Interviewer: The target is 3-methyl-2-oxobutanoate hydroxymethyltransferase: MKKIIYFVIFSFSLFSNAQEAEAKKVVATFFEGFHSRDTLKIKSVCHEKMLLQSIAESKKGTKFSEESAKEFIQSFAKFPKELQFEERLLDYKIQIDGAMAHVWTPYEFYVNGSFSHSGVNSFTLFFENNQWKIVHLIDTRRKK

The starting minibinder is: SPEEIDNKAAYLIKKALKALDDYRKGKKSAEATRAILEELIETLYQSESRFAQFKSFFEDLLKEV

Backbone model:
Amino acid sequence: MKKIIYFVIFSFSLFSNAQEAEAKKVVATFFEGFHSRDTLKIKSVCHEKMLLQSIAESKKGTKFSEESAKEFIQSFAKFPKELQFEERLLDYKIQIDGAMAHVWTPYEFYVNGSFSHSGVNSFTLFFENNQWKIVHLIDTRRKK
Amino acid sequence: SPEEIDNKAAYLIKKALKALDDYRKGKKSAEATRAILEELIETLYQSESRFAQFKSFFEDLLKEV
């Protein structure tokens, strides 16, 4: 009985670590695609039903918005090349419950080498067909 | 139309970055540079999606002119 319990605990730990690494890789791939304007790479990690939302803090108050993830992904090819941007992720905090993963990433956003704003990305991923895909991204945006 | 606003914003981003470079080199007046930045910022407020993450950056640039 103790040997069976030890084997189950050990197997769960290996599976959990592998799933965290894959969830992290999905988020990293999303930003790699974002930074390189690679719409195919971004699409490869996004679910067809992906919800994309933002919470922007300003002197005028806090604004919630939603946009089409499909249109957002397609827009990267139209971004002026003179506009260089980098989202720097400061941390990854990952929680997994079965076919759901949550990835919490504090970030700083830079445009042409200058700090623009900061916040947190909240990613919800769904495991389907042996792959994690993003089903929800909501971020906060604030000026220091 | 959303597409027309996004296309206008993309054009104005290029124009504003060029104008700011010219201003810093003494080739364009502060008034002319500010006018371009103000038009861009107004356009970005009409668009809720594609370029929204860049509003803060251009608002900061406007303060420098």
């Amino acid at each position: 009985m103790k040997k069976i319990i030890y084997f189950v605990i050990f197997s769960f730990s290996l599976f959990s670590n592998a799933q965290e690494a894959e969830a992290k890789k999905v988020v990293a791939t999303f930003f790699e695609g974002f930074h390189s304007r690679d719409t195919l790479k971004i699409k490869s990690v996004c679910h067809e039903k992906m919800l994309l939302q933002s919470i922007a803090e300003s002197k005028k108050g806090t604004k919630f918005s939603e946009e089409s993830a499909k249109e957002f992904i397609q827009s990267f090819a139209k971004f002026p090349k003179e506009l260089q941007f980098e989202e720097r992720l400061l941390d990854y905090k990952i929680q997994i419950d079965g076919a759901m993963a949550h990835v919490w990433t504090p970030y700083e956003f830079y445009v042409n080498g200058s700090f623009s704003h900061s916040g947190v990305n909240s990613f919800t991923l769904f495991f389907e067909n042996n792959q994690w895909k993003i089903v929800h991204l909501i971020d906060t945006r604030r000026k220091k | 139309s959303p597409e027309e606003i996004d296309n206008k914003a993309a054009y104005l981003i290029k124009k504003a970055l060029k104008a700011l470079d010219d201003y810093r080199k003494g080739k364009k007046s502060a008034e002319a540079t500010r006018a371009i930045l103000e038009e861009l910022i107004e356009t970005l407020y009409q668009s809720e999606s594609r370029f929204a993450q860049f509003k803060s950056f251009f608002e900061d640039l406007l303060k420098e002119v």

Designer: Every structure and outcome here is a prediction, with no binding measurement behind it.

Interviewer: What does L to S at binder position 17 do?

Designer: It is predicted to be tolerated, without improvement, so the start remains our template, the best design so far. L17 rests against target E82. In a different pose, S17 meets target P80 and hydrogen-bonds to the backbone of target K78.

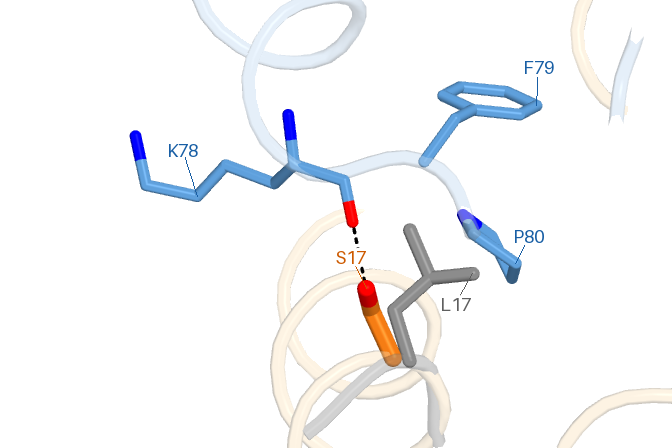
L to S at position 17 near target K78, F79 and P80, with the old binder overlaid on the new pose (old side chain gray, new orange, target residues blue). Each close-up shows one of several predicted models, with close polar atoms joined by dashes; the discussion ignores those that don't recur across predictions.

Interviewer: And F to R at position 57?

Designer: That gives a poorer predicted binder. F57 lies against target V111, and with arginine no reliable pose emerges. A long, charged side chain may suit that nonpolar spot badly.

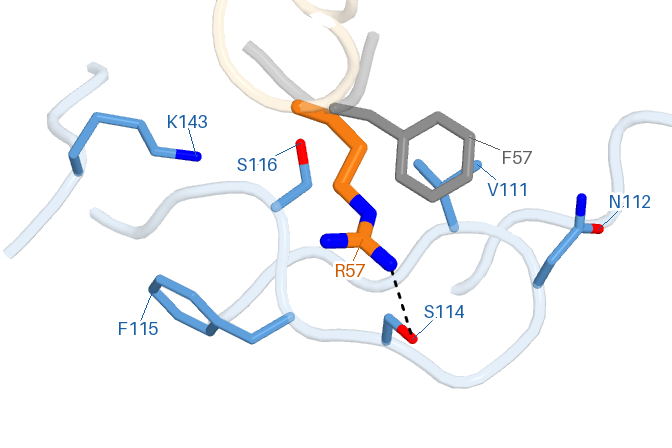
F to R at position 57, with target V111, F115 and S116.

Interviewer: What about A to L at position 10 with F to M at position 57?

Designer: The pair is predicted to be damaging. In the template, A10 touches target P80 and F57 touches target V111. The variant cannot be placed with confidence, and either substitution could be responsible.

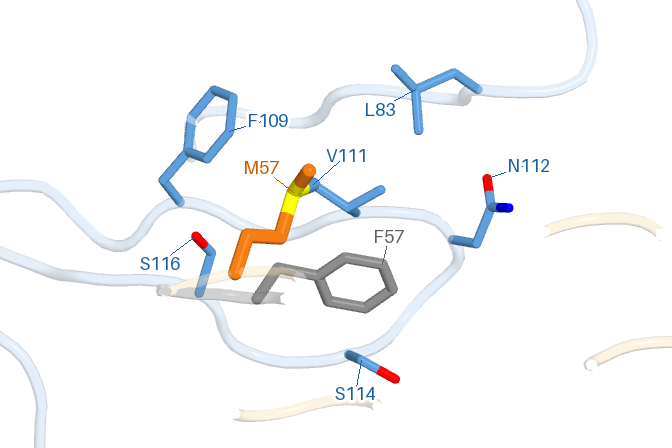
F to M at position 57, with target L83, F109 and V111.

Interviewer: How does F to N at position 57 fare?

Designer: It is predicted to be tolerated, and the template stays. N57 still reaches target V111 and adds hydrogen bonds to target S116 and the F115 backbone. These may offset contacts with target S75 and F109 that are lost as the pose shifts.

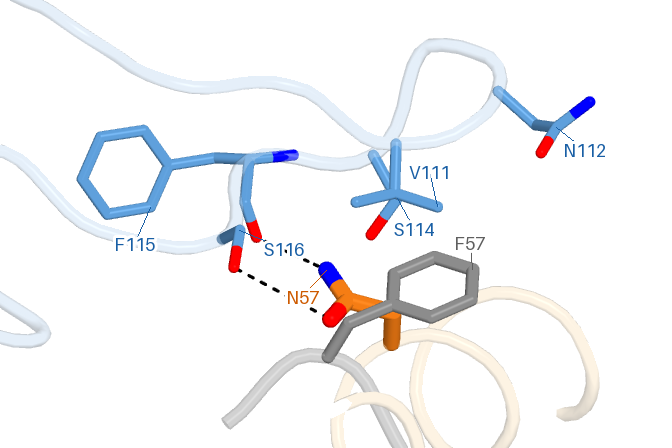
F to N at position 57, with target V111, F115 and S116.

Interviewer: Next, S to R at position 49 with F to V at position 54?

Designer: Predicted binding is about level, so neither is kept. The pose changes, and R49 forms salt bridges with target E87 and D139, where serine only touched target E67. F54 covers target F79, L83, F85, F109 and V111, but valine retains just F79. Gains and losses may cancel.

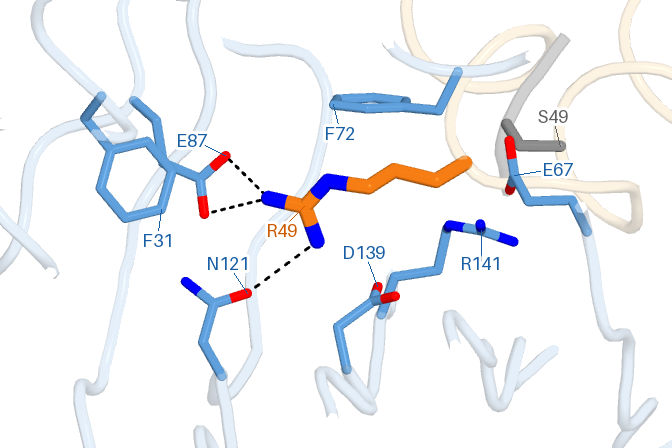
S to R at position 49 near target E67, E87 and D139, with the old binder overlaid on the new pose.

Interviewer: What comes of K to R at position 8 with Y to F at position 23?

Designer: A far better predicted binder, which becomes the template. Neither first-helix position has steady target contact before or after, so their contacts don't explain it, and neither can take sole credit. Elsewhere, binder E3 and E42 gain salt bridges to target K78 and K60 respectively, while binder R50 leaves target S75 and F79.

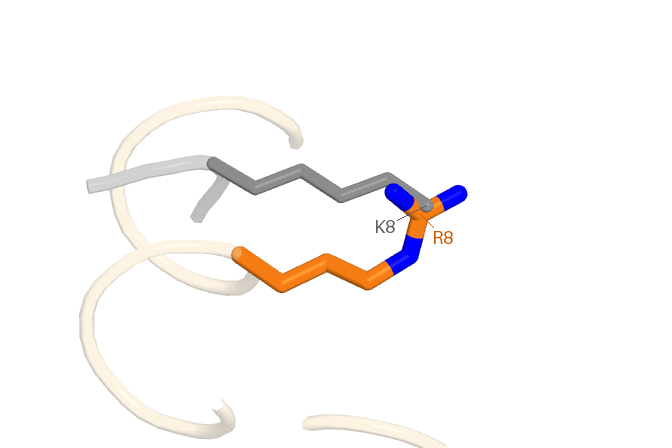
K to R at position 8, with no target residue near enough to draw.

Interviewer: On that template, E to L at position 3 with F to K at position 54?

Designer: This step is predicted to be severely damaging, and no dependable pose remains. Leucine cannot replace the salt bridge to target K78, and lysine would put a charge into the target's hydrophobic patch around F79, F85 and F109. Burying that charge seems costly, though this step doesn't isolate it.

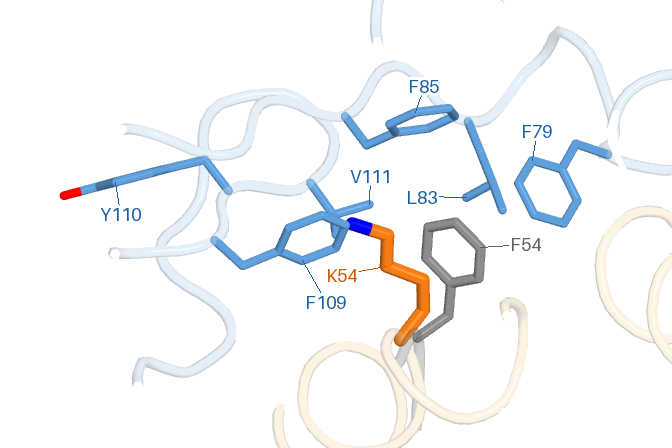
F to K at position 54, overlaid on the earlier pose, with target F79, F85 and F109.

Interviewer: And Y to I at position 45 with Q to D at position 53?

Designer: The result is a much poorer predicted binder. Y45, in the second helix, leans on target K60 and makes a backbone hydrogen bond to target K63, whereas isoleucine holds no steady contact. Binder D53 gains a salt bridge to target R141 but loses glutamine's contact with target F109. The new bridge apparently cannot cover the losses.

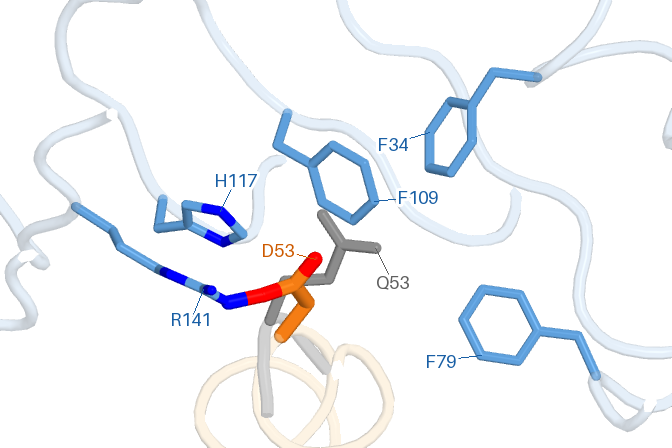
Q to D at position 53, with target F109, H117 and R141.

Interviewer: What about S to D at position 47 with A to D at position 52?

Designer: Together they are predicted to be very damaging. D52 forms a salt bridge with target R141, which alanine only grazed. However, binder positions 45 and 47 lose their backbone hydrogen bonds to target K63, suggesting that the hold on that strand matters more.

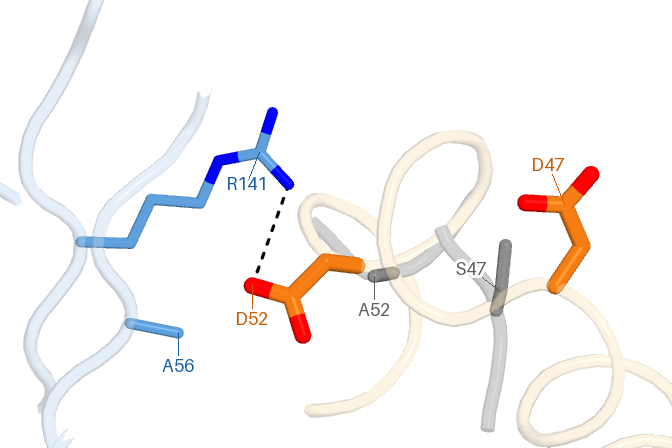
S to D at position 47 and A to D at position 52, with target A56 and R141.

Interviewer: Suppose S to D at position 47 comes with A to D at position 10?

Designer: Again, a far poorer predicted binder. D10 stays against target P80, but binder E3 and N7 release target K78, and D47 loses the bond to target K63. The shared D47 is a suspect, although it never appears alone.

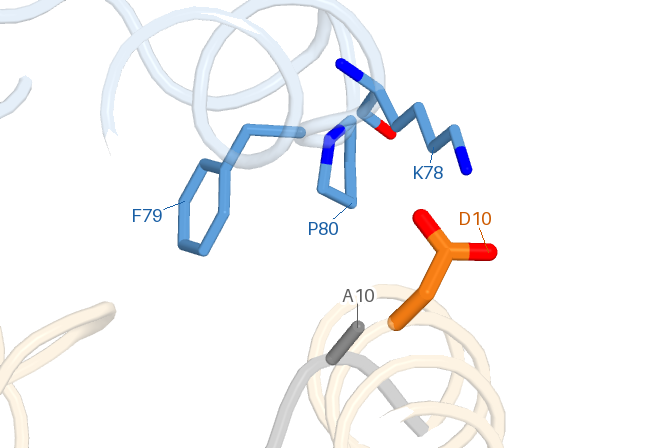
A to D at position 10, with target K78, F79 and P80.

Interviewer: What does E to Q at position 48 bring?

Designer: It is predicted to be advantageous and joins the template. This loop residue keeps touching target S65 but gives up hydrogen bonds to it and to the target's E66 backbone. Binder R50 gains contact with target L137, and binder F51 with target P80. Removing a negative charge near target E66 and E67 may be what helps.

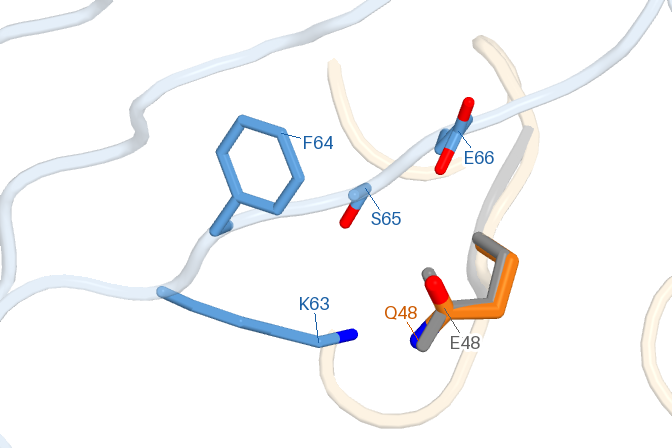
E to Q at position 48, with target S65 and E66.

Interviewer: And S to T at position 47?

Designer: Threonine is predicted to be tolerated, but isn't carried forward. It preserves the backbone hydrogen bond to target K63 that the aspartate variants lose.

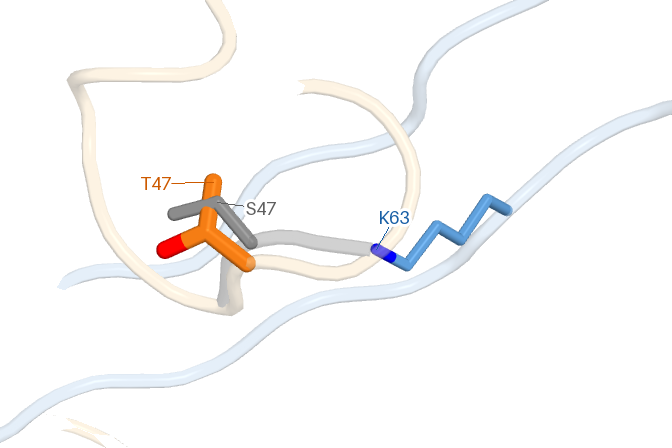
S to T at position 47, with target K63.

Interviewer: How about A to L at position 10 with Q to R at position 48?

Designer: That is predicted to be strongly damaging. R48 still touches target S65, and L10 reaches target K78 as well as P80, while binder E3 and N7 lose their bonds to K78. Leucine might crowd that lysine, but arginine's share is unresolved.

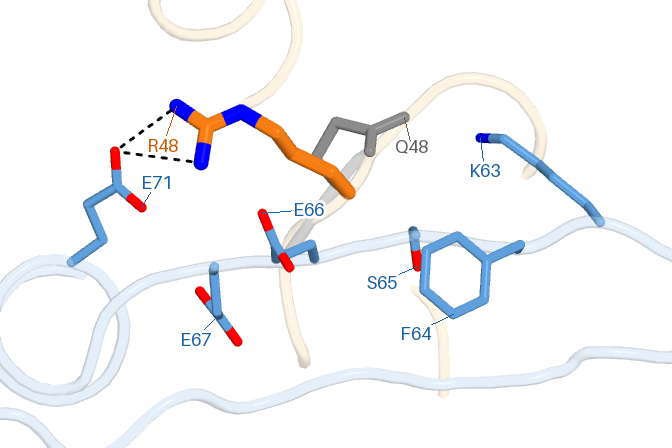
Q to R at position 48, with target S65, E66 and E67.

Interviewer: What happens with Y to K at position 45?

Designer: It makes a poorer predicted binder. The backbone bond to target K63 survives, but the ring's packing against target K60 and K63 goes, as does binder E42's salt bridge. Those target lysines plausibly prefer an aromatic neighbour to another positive charge.

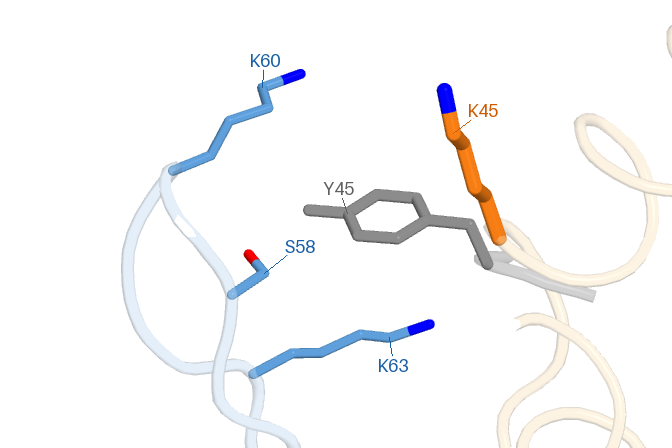
Y to K at position 45, with target S58, K60 and K63.

Interviewer: And S to P at position 56?

Designer: It is predicted to be tolerated, leaving the template unchanged. Proline settles against target H117 and K143, which serine only brushes. That closer fit may offset proline's usual cost in a helix.

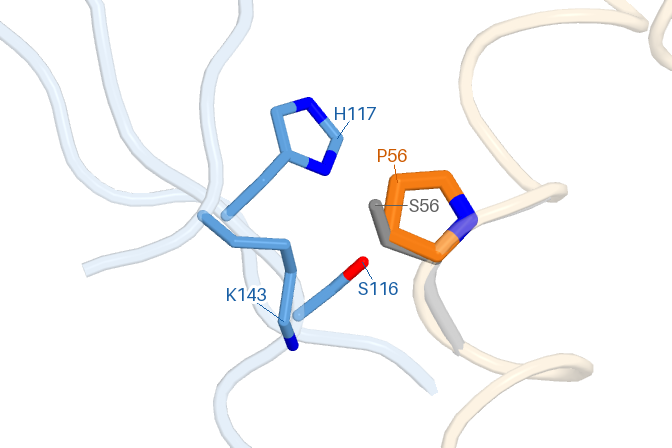
S to P at position 56, with target S116, H117 and K143.

Interviewer: What about S to G at position 49?

Designer: This substitution is predicted to be damaging. Serine only skims target E67 and S75, and glycine only E67, but neighbouring binder R50 loses its backbone bond to target E67 and its contact with target L137. Glycine may make the loop too flexible.

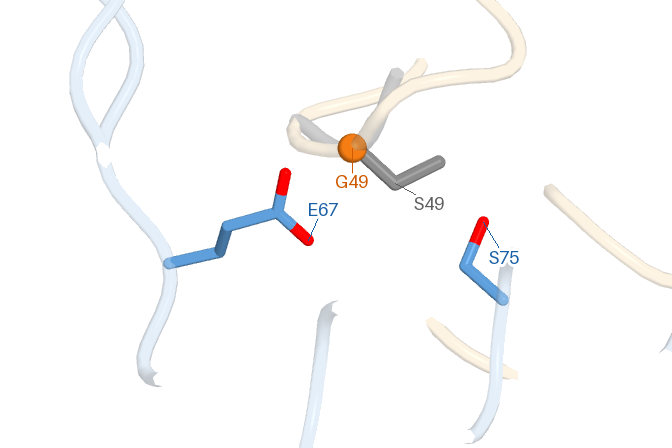
S to G at position 49, with target E67 and S75.

Interviewer: How does L to F at position 17 compare?

Designer: It is an equally good predicted binder, or nearly so, and leucine stays. The ring keeps contact with target E82 and adds target L83, to no evident benefit.

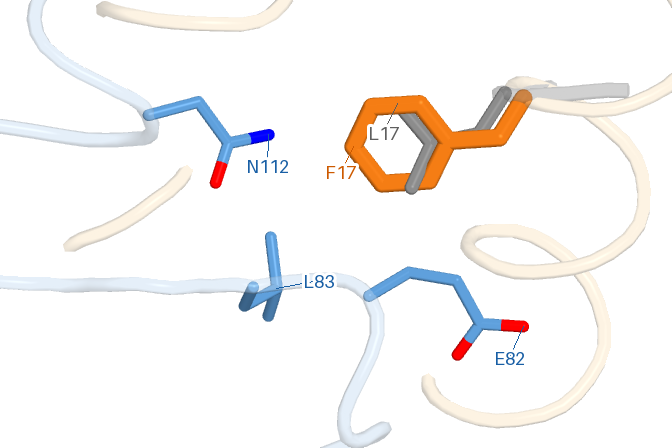
L to F at position 17, with target E82, L83 and N112.

Interviewer: And D to N at position 60?

Designer: The change is predicted to be tolerated and isn't kept. The salt bridge to target K143 gives way to hydrogen bonds with that lysine and the target's F115 backbone, so the charge seems dispensable.

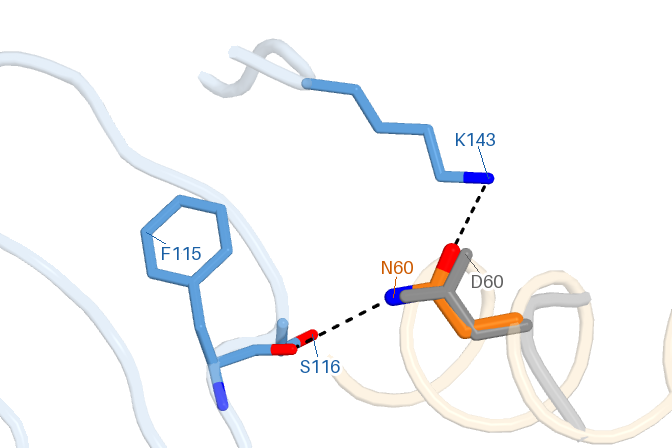
D to N at position 60, with target F115, S116 and K143.

Interviewer: What does E to K at position 3 do?

Designer: The charge reversal is predicted to be tolerated, and the template stands. Lysine hardly reaches target K78, glutamate's salt-bridge partner. That bridge therefore seems to matter little, which points toward F to K at position 54 as the main problem in the earlier pair.

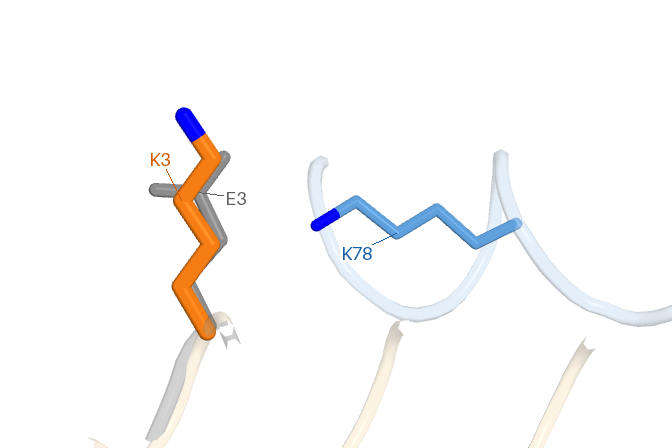
E to K at position 3, with target K78.

Interviewer: Which design comes out best overall?

Designer: The one carrying K to R at position 8, Y to F at position 23 and E to Q at position 48, a far better predicted binder than the start: SPEEIDNRAAYLIKKALKALDDFRKGKKSAEATRAILEELIETLYQSQSRFAQFKSFFEDLLKEV

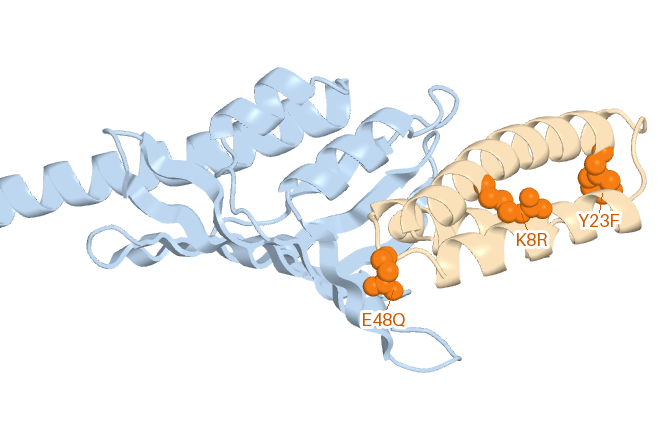
The final complex, with the target pale blue, the binder pale orange and side chains that differ from the start as orange spheres.

Interviewer: So what does this target want from a binder?

Designer: The predictions favor hydrophobic side chains over the target's patch of F79, L83, F85, F109 and V111. Binder F54 is central, flanked by F51, F57, F58 and I13, although a hydrogen-bonding asparagine can serve at 57. In the final model, binder R50 also forms a salt bridge with target D139.

Along the target's stretch from K60 to E67, they favor tyrosine at binder position 45, serine or threonine at 47, neutral glutamine at 48 and serine over glycine at 49, with the backbone bonds to target K63 and E67 intact. Binder positions 3, 17, 56 and 60 allow some variety.

They disfavor positive charge at binder positions 45 and 57, and probably 54. Aspartate at 47 and replacements for the small A10 also look risky, though that evidence comes only from paired substitutions.